# Substitutions in a nanobody against an actinomycete acyl carrier protein

Target, acyl carrier protein from Actinomycetes: MSPSEILTHLTAILVRVAEVDSAAVTADKSFVEDLDVDSLVLVEAVVVAEDEFGVRISDDDMEHISTVGELVGHIERASSSAAGETGPAEAAGVGAGSAGQA

Starting nanobody (the binder, numbered sequentially): DVQLVESGGGLVQAGGSLRVSCAASGRTRGTAAYGWFRQAPGKEREFVAAIIRIGRTTYYADSVKGRFTISRDSAKNTVYLQMNSLKPEDTAVYYCAALEARAGARYNDVDDYDYWGQGTQVTVSS

In silico complex, binder last:
Amino acid sequence: MSPSEILTHLTAILVRVAEVDSAAVTADKSFVEDLDVDSLVLVEAVVVAEDEFGVRISDDDMEHISTVGELVGHIERASSSAAGETGPAEAAGVGAGSAGQA
Amino acid sequence: DVQLVESGGGLVQAGGSLRVSCAASGRTRGTAAYGWFRQAPGKEREFVAAIIRIGRTTYYADSVKGRFTISRDSAKNTVYLQMNSLKPEDTAVYYCAALEARAGARYNDVDDYDYWGQGTQVTVSS
């Protein structure tokens, strides 16, 4: 999944969970300082994102999340670690590591 | 479900320091905050400190600001309360608690915390 596709999906989660304005969500925005997301609600949004993207974000990475782009990057890296590590999988068209089994 | 186990309580002289620990286990992915509360004999359980899981935001009761520090070691999934400049009035059973992420929850409200440890006794002698 590309960073652009992740951002689009994450924006929908943020609108649903944290009631942010979708037009305000860009990679450089801080959740708390720019988007005015409550710190407790942000935890909920990240948990929802892990579930919907089929990834796991480490606790250490959780502590470093402050901007939208940081979270997108963590999702992309976690998706690569969980799904892409099966490099012998078919080169094209196969969604190795698709969510649902954990 | 989240399990919380406190340790590190004991007897300490006034003016001294003590660190209590809270080991968290179980389904901790949904936890938004960890809190320390305390209950002295004959008093209600009261808020001491909280740490938000994302961004390392911390909060303190006015009575402990500048003396107590809450922290978290994410690798060990353990929450600490470093207590300095202890006073006899800090004598209490100290409880660790976990607050599940949800809208409207308040980090300083005992009724909003979902999971609790057994408590650890801290006694400050004069």

The structures and binding effects described here, however plausible, were predicted and not measured.

## 1. G55A/A101F

G55A/A101F left predicted binding about the same, and the starting design was kept. In the binder's CDR2, Ala55 formed a backbone hydrogen bond with target Met62, which the glycine had only grazed. In CDR3, Phe101 lay against target Glu44 but lost the alanine's contact with Val43. The gain and loss may have offset each other.

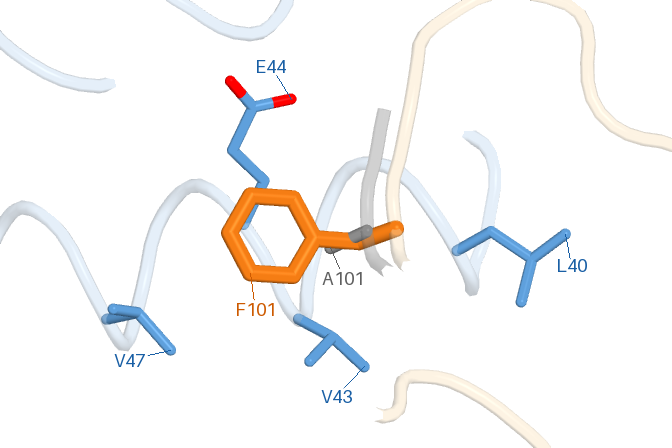
A101F beside target Leu40, Val43, Glu44 and Val47, with the old side chain gray, the new one orange and target residues blue. Dashes in these pictures mark polar contacts in a single prediction; the discussion ignores those that don't recur across predictions.

## 2. G30R/R53V

G30R/R53V gave a far better predicted binder and was carried forward. In CDR1, where Gly30 had scarcely reached the target, Arg30 formed salt bridges with target Glu50 and Asp59, hydrogen-bonded to the Ile57 backbone and rested against Val47 and Met62. In CDR2, Val53 traded the old arginine's contacts with target Asp59 and Met62 for nonpolar contact with Val43. Positive charge may have been better placed in CDR1, although neither substitution was tested alone.

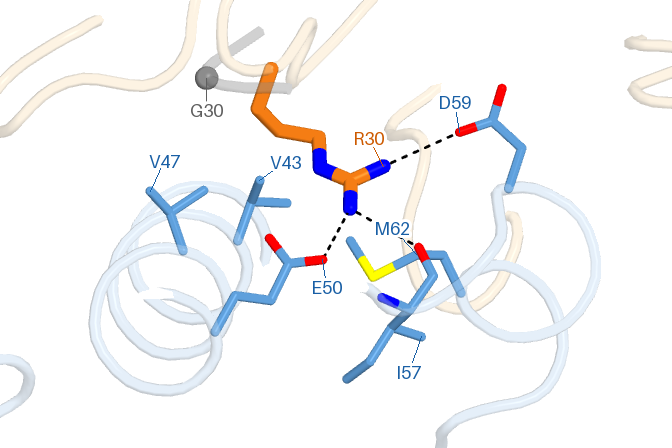
G30R among target Val47, Glu50, Ile57, Asp59 and Met62.

## 3. I54D/G55F

The I54D/G55F variant was a far poorer predicted binder than the best design so far. No reliable complex was obtained. Binder Ile54 had occupied a hydrophobic patch formed by target Leu42, Val43, Met62 and Ile65, where burying a carboxylate would probably be costly. Phe55 may also have crowded the close approach of CDR2 to the target backbone.

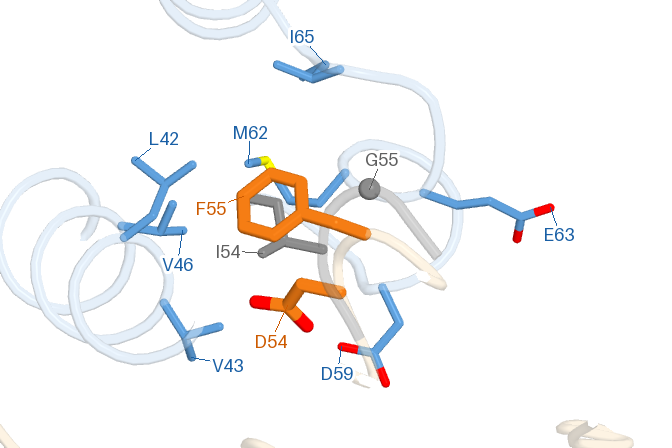
I54D/G55F with target Leu42, Val43, Met62, Glu63 and Ile65.

## 4. A33Y/I54W/A105W

A33Y/I54W/A105W also produced a much poorer predicted binder, which could not be placed on the target with confidence. Tryptophan kept binder position 54 hydrophobic but may have been too large for the patch. Ala33 in CDR1 and Ala105 in CDR3 had both skirted target Leu40, so their aromatic replacements could have added to the crowding.

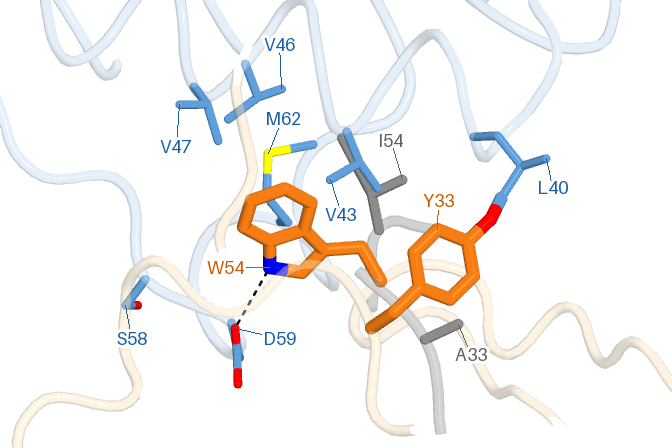
A33Y/I54W with target Leu40, Val43, Val46 and Met62.

## 5. A101V

With A101V, the nanobody was a better predicted binder and became the best design so far. Since round 2, binder Ala101 had made only marginal contact, whereas valine reached target Val43, Glu44 and Val47. A small branched side chain apparently suited this largely nonpolar helix face. Elsewhere, binder Tyr59 replaced Thr57 as the hydrogen-bond partner of target Ser39.

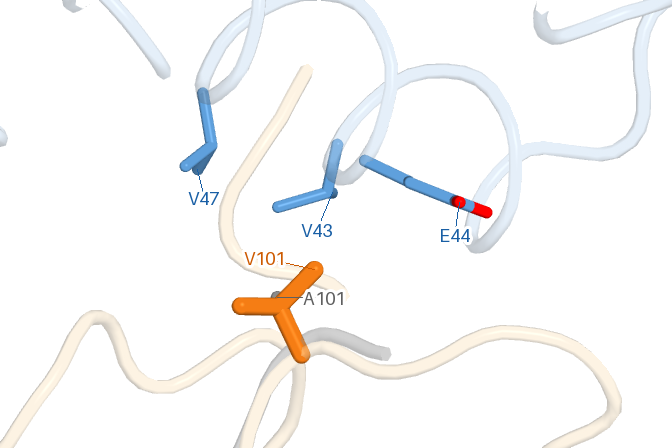
A101V beside target Val43, Glu44 and Val47.

## 6. I52K/R106K

I52K/R106K made a far poorer predicted binder, with no dependable binding geometry. Ile52 in CDR2 had rested on target Ser39 and Leu40, while Arg106 in CDR3 had only brushed Leu40. Introducing charge at the closely packed position 52 seemed a likelier cause than exchanging basic residues at the periphery.

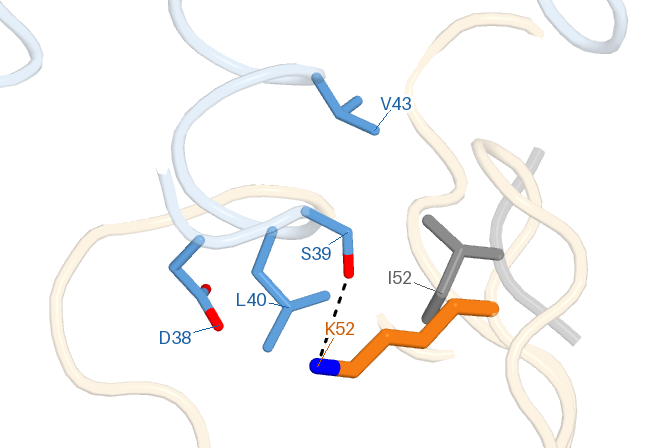
I52K with target Asp38, Ser39, Leu40 and Val43.

## 7. R56K/A103Y/R106F

Combining R56K/A103Y/R106F yielded a poorer predicted binder. In CDR2, Lys56 still touched target Glu63 but lacked the arginine's salt bridge to it and hydrogen bond to His64, suggesting that the guanidinium group offered more than charge. In CDR3, Tyr103 gained contact with target Glu44, and Phe106 remained peripheral. Binder Arg30 also lost its salt bridge with target Glu50, so the cause may have been shared.

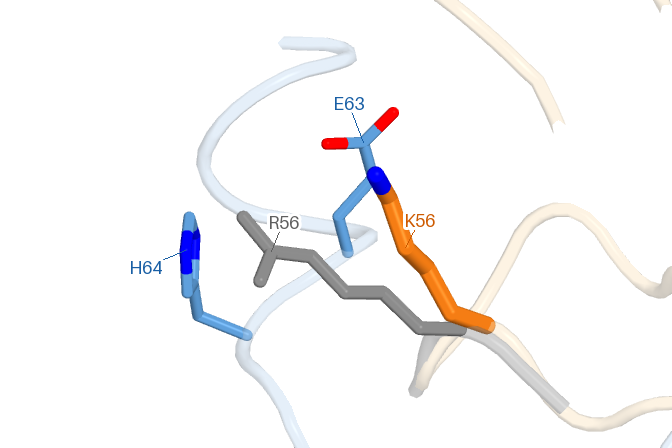
R56K beside target Glu63 and His64.

## 8. R106K

R106K alone gave neither a better nor a poorer predicted binder and was not retained in this round. Lysine, like arginine, lay just within reach of target Leu40. This tolerance pointed to I52K as the damaging substitution in round 6.

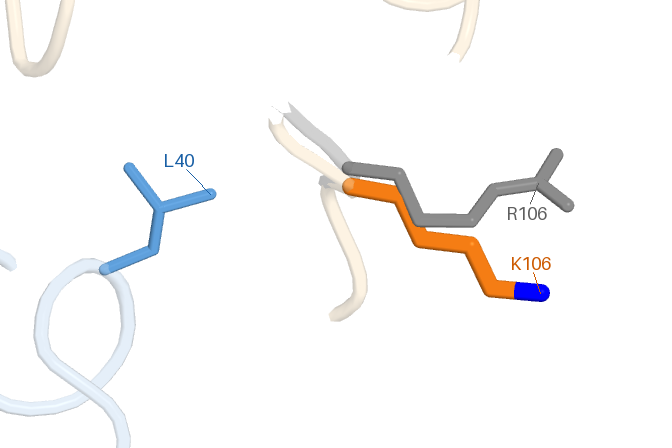
R106K near target Leu40.

## 9. R30N/V53R

The design carrying R30N/V53R was a poorer predicted binder. Short, neutral Asn30 gave up the arginine's salt bridges and backbone hydrogen bond, and only grazed target Val47. Binder Arg53 paired with target Asp59, and binder Arg29 with target Glu50, but these replacements apparently did not make up the loss.

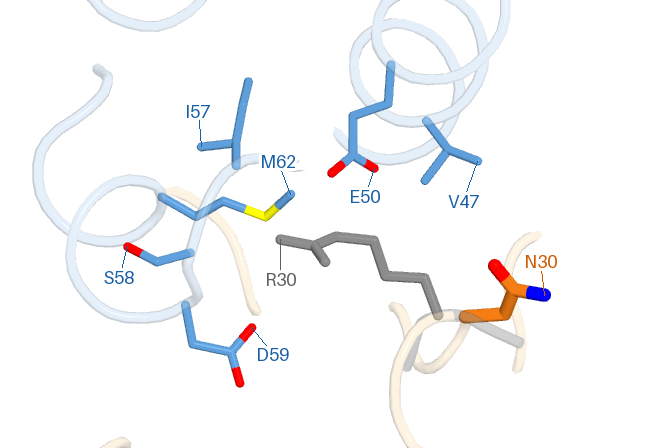
R30N with target Val47, Glu50, Ile57 and Asp59.

## 10. V53R/A103S

V53R/A103S resulted in a much poorer predicted binder. Arg53 exchanged the valine's contact with target Val43 for a salt bridge with Asp59, while Ser103 stayed marginal. The nanobody shifted, separating its Arg30 from target Glu50 and its Ile54 from target Leu42. Arginines at both 30 and 53 may have competed for the same acidic site.

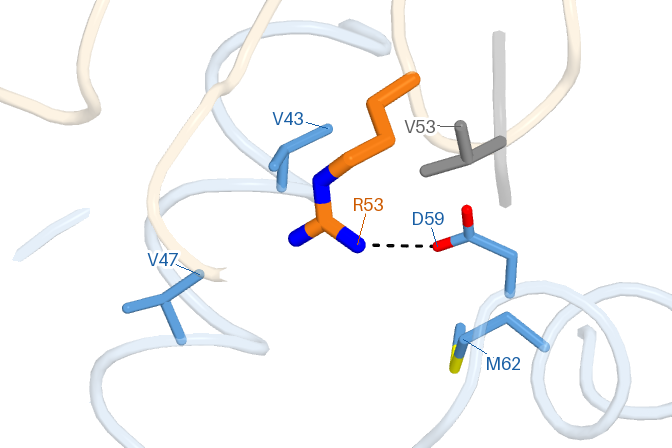
V53R with target Val43, Val47, Asp59 and Met62.

## 11. Y59T/Y107F

After Y59T/Y107F, the nanobody was a far poorer predicted binder. Tyr59 in CDR2 had hydrogen-bonded to target Ser39, whereas the shorter threonine made no lasting contact. Binder Thr57 took over that bond, and Phe107 in CDR3 settled against target Leu40. The size of the decline was not obvious from these contacts, and either tyrosine could have mattered.

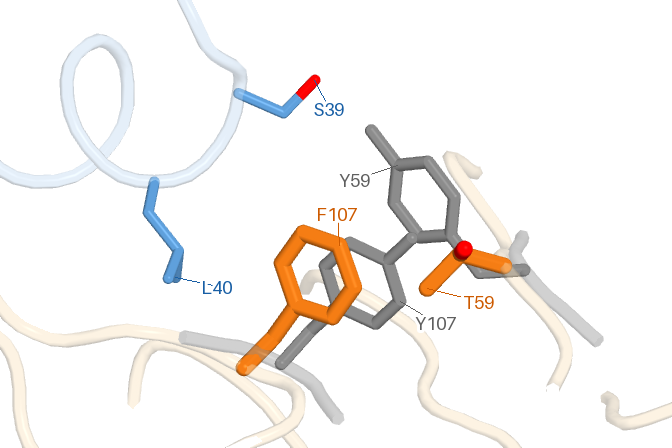
Y59T/Y107F beside target Ser39 and Leu40.

## 12. R30W/I52L/A105F

R30W/I52L/A105F gave a far poorer predicted binder, for which no convincing complex emerged. Tryptophan at binder position 30 could not reproduce the salt bridges with target Glu50 and Asp59. Altered branching at 52 and added bulk at 105, both near target Leu40, may have contributed as well.

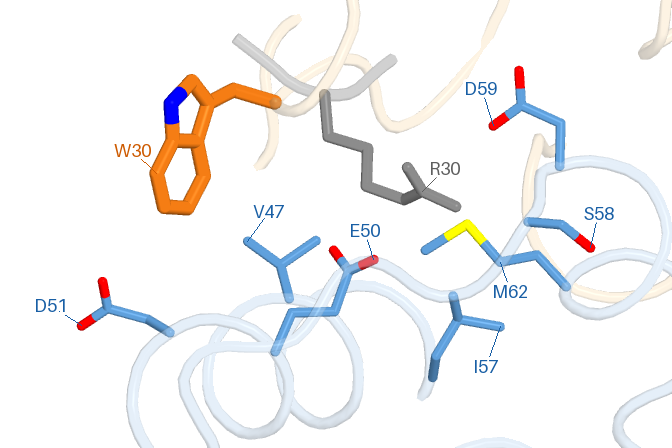
R30W with target Val47, Glu50, Asp51 and Asp59.

## 13. I54D/R106W

The I54D/R106W variant was likewise a much poorer predicted binder. Asp54 hydrogen-bonded to target Ser39 in place of covering the hydrophobic patch, and Trp106 made no persistent contact. The hydrogen bonds from binder Gly55 to target Met62 and from binder Tyr59 to target Ser39 disappeared. Together with round 3, this suggested that position 54 needed a nonpolar side chain.

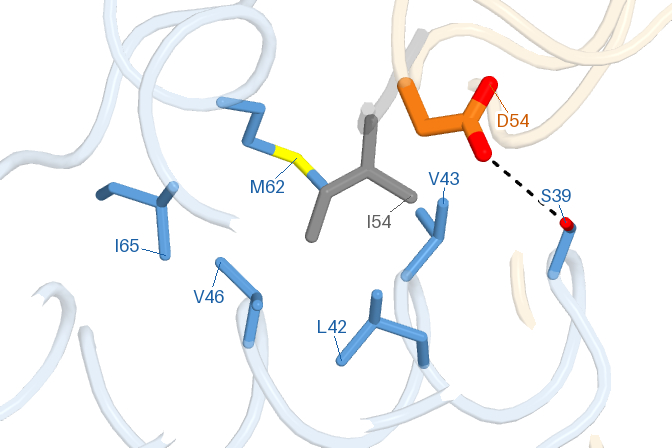
I54D with target Ser39, Leu42, Val43, Met62 and Ile65.

## 14. I52Y/I54V

I52Y/I54V led to a poorer predicted binder. Tyr52 kept the contacts with target Ser39 and Leu40, and Val54 covered the hydrophobic patch while also reaching target Val46. The contacts therefore did not explain the decline, although an aromatic ring may have fitted less comfortably at 52.

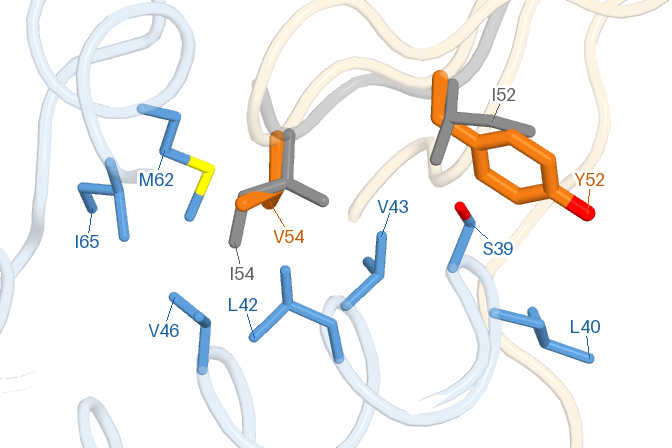
I52Y/I54V with target Ser39, Leu40, Leu42, Val43, Val46 and Met62.

## 15. R30N/V53Y

R30N/V53Y produced a far poorer predicted binder. Asn30 again forfeited the arginine's polar network, while Tyr53 left target Val43 to lie against Met62 and hydrogen-bond to Asp59. The design differed from that of round 9 only at position 53, so the larger decline suggested that neutral tyrosine compensated less well than arginine beside target Asp59.

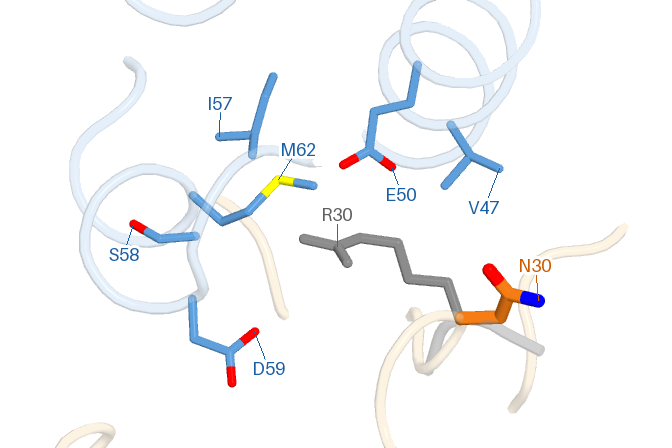
R30N with target Glu50, Ile57, Asp59 and Met62.

## 16. Y59H/A105I

With Y59H/A105I, the design was a much poorer predicted binder. His59 did not keep the hydrogen bond to target Ser39. Ile105 gained contact with target Leu40 and Val43, but binder Val53 moved off Val43 and binder Gly55 lost its backbone bond to target Met62. The added bulk in CDR3 may have unsettled CDR2, although its effect could not be separated from the loss of Tyr59.

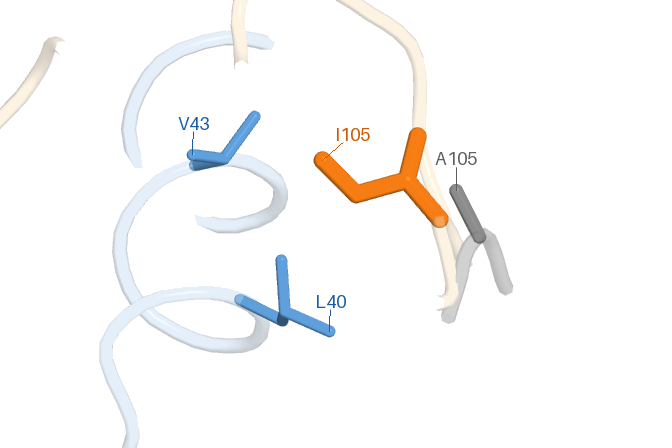
A105I beside target Leu40 and Val43, with the old binder superimposed on the new pose.

## 17. I54V/T57I/R106K

I54V/T57I/R106K gave a better predicted binder, which replaced the round 5 variant as the best design so far. Val54 kept the isoleucine's hydrophobic contacts and added target Val46. Binder Ile57 lay against target Ser39, as threonine had, and binder Tyr59 now packed there too. Lys106 remained peripheral. Because R106K had been neutral alone and I54V had appeared in a poorer design, T57I plausibly contributed, but it was never isolated.

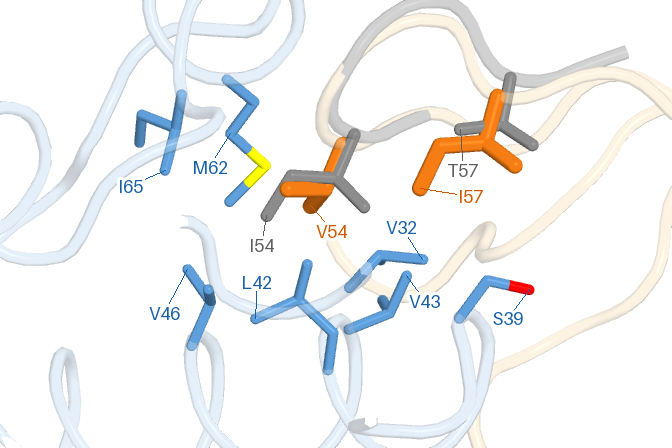
I54V/T57I with target Ser39, Leu42, Val43, Val46, Met62 and Ile65.

## 18. A105G/D112G

A105G/D112G yielded a comparable predicted binder and was not adopted. In CDR3, Gly105 only skimmed target Leu40, as alanine had, and neither residue at 112 engaged the target consistently. Removing these side chains probably cost the interface little.

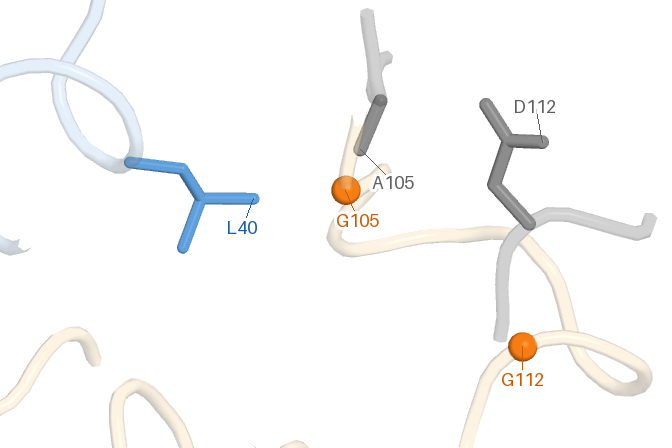
A105G/D112G shown with target Leu40.

## The final design and what the predictions favored

The best design overall came from round 17. It carried G30R/R53V/I54V/T57I/A101V/R106K and was a far better predicted binder than the starting nanobody, with a confidently modelled interface.

Final nanobody: DVQLVESGGGLVQAGGSLRVSCAASGRTRRTAAYGWFRQAPGKEREFVAAIIVVGRITYYADSVKGRFTISRDSAKNTVYLQMNSLKPEDTAVYYCAALEVRAGAKYNDVDDYDYWGQGTQVTVSS

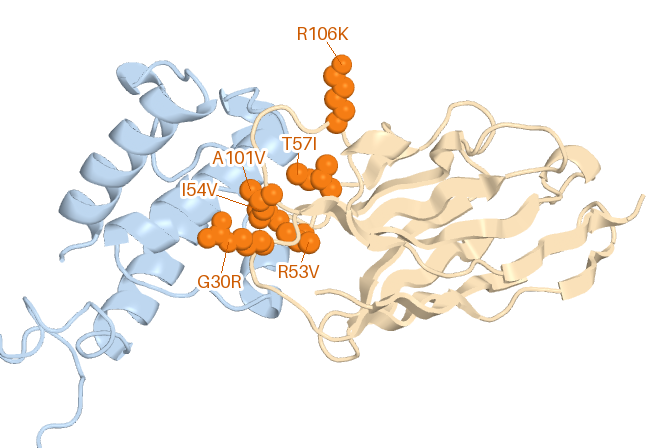
The final complex, with the target pale blue, the binder pale orange and side chains that differ from the start as orange spheres.

The predictions favored compact aliphatic side chains against the target's nonpolar helical surface. Binder position 54 accepted valine or isoleucine in the patch around target Leu42, Val43, Met62 and Ile65, flanked by binder Ile52 and Val53. Valine also improved on alanine at binder position 101, ending up against target Glu44. Binder Ile57 and Tyr59 met target Ser39, and binder Gly55 bonded to the backbone of target Met62.

Around this core, the predictions favored arginines facing the target's acidic residues: binder Arg56 paired with Glu63, and framework Arg72 with Asp59 and Glu63. Every variant that replaced binder Arg30 fared worse, yet in the final model its partners had passed to its neighbors, with Arg29 engaging target Glu50 and Arg27 target Asp59. An arginine-rich CDR1 may therefore have mattered more than any fixed pairing.

The changes to avoid, all inferred from combined substitutions, were charged or aromatic residues at binder positions 52 to 54, bulk at 105, and replacement of Arg30, Arg56 or Tyr59.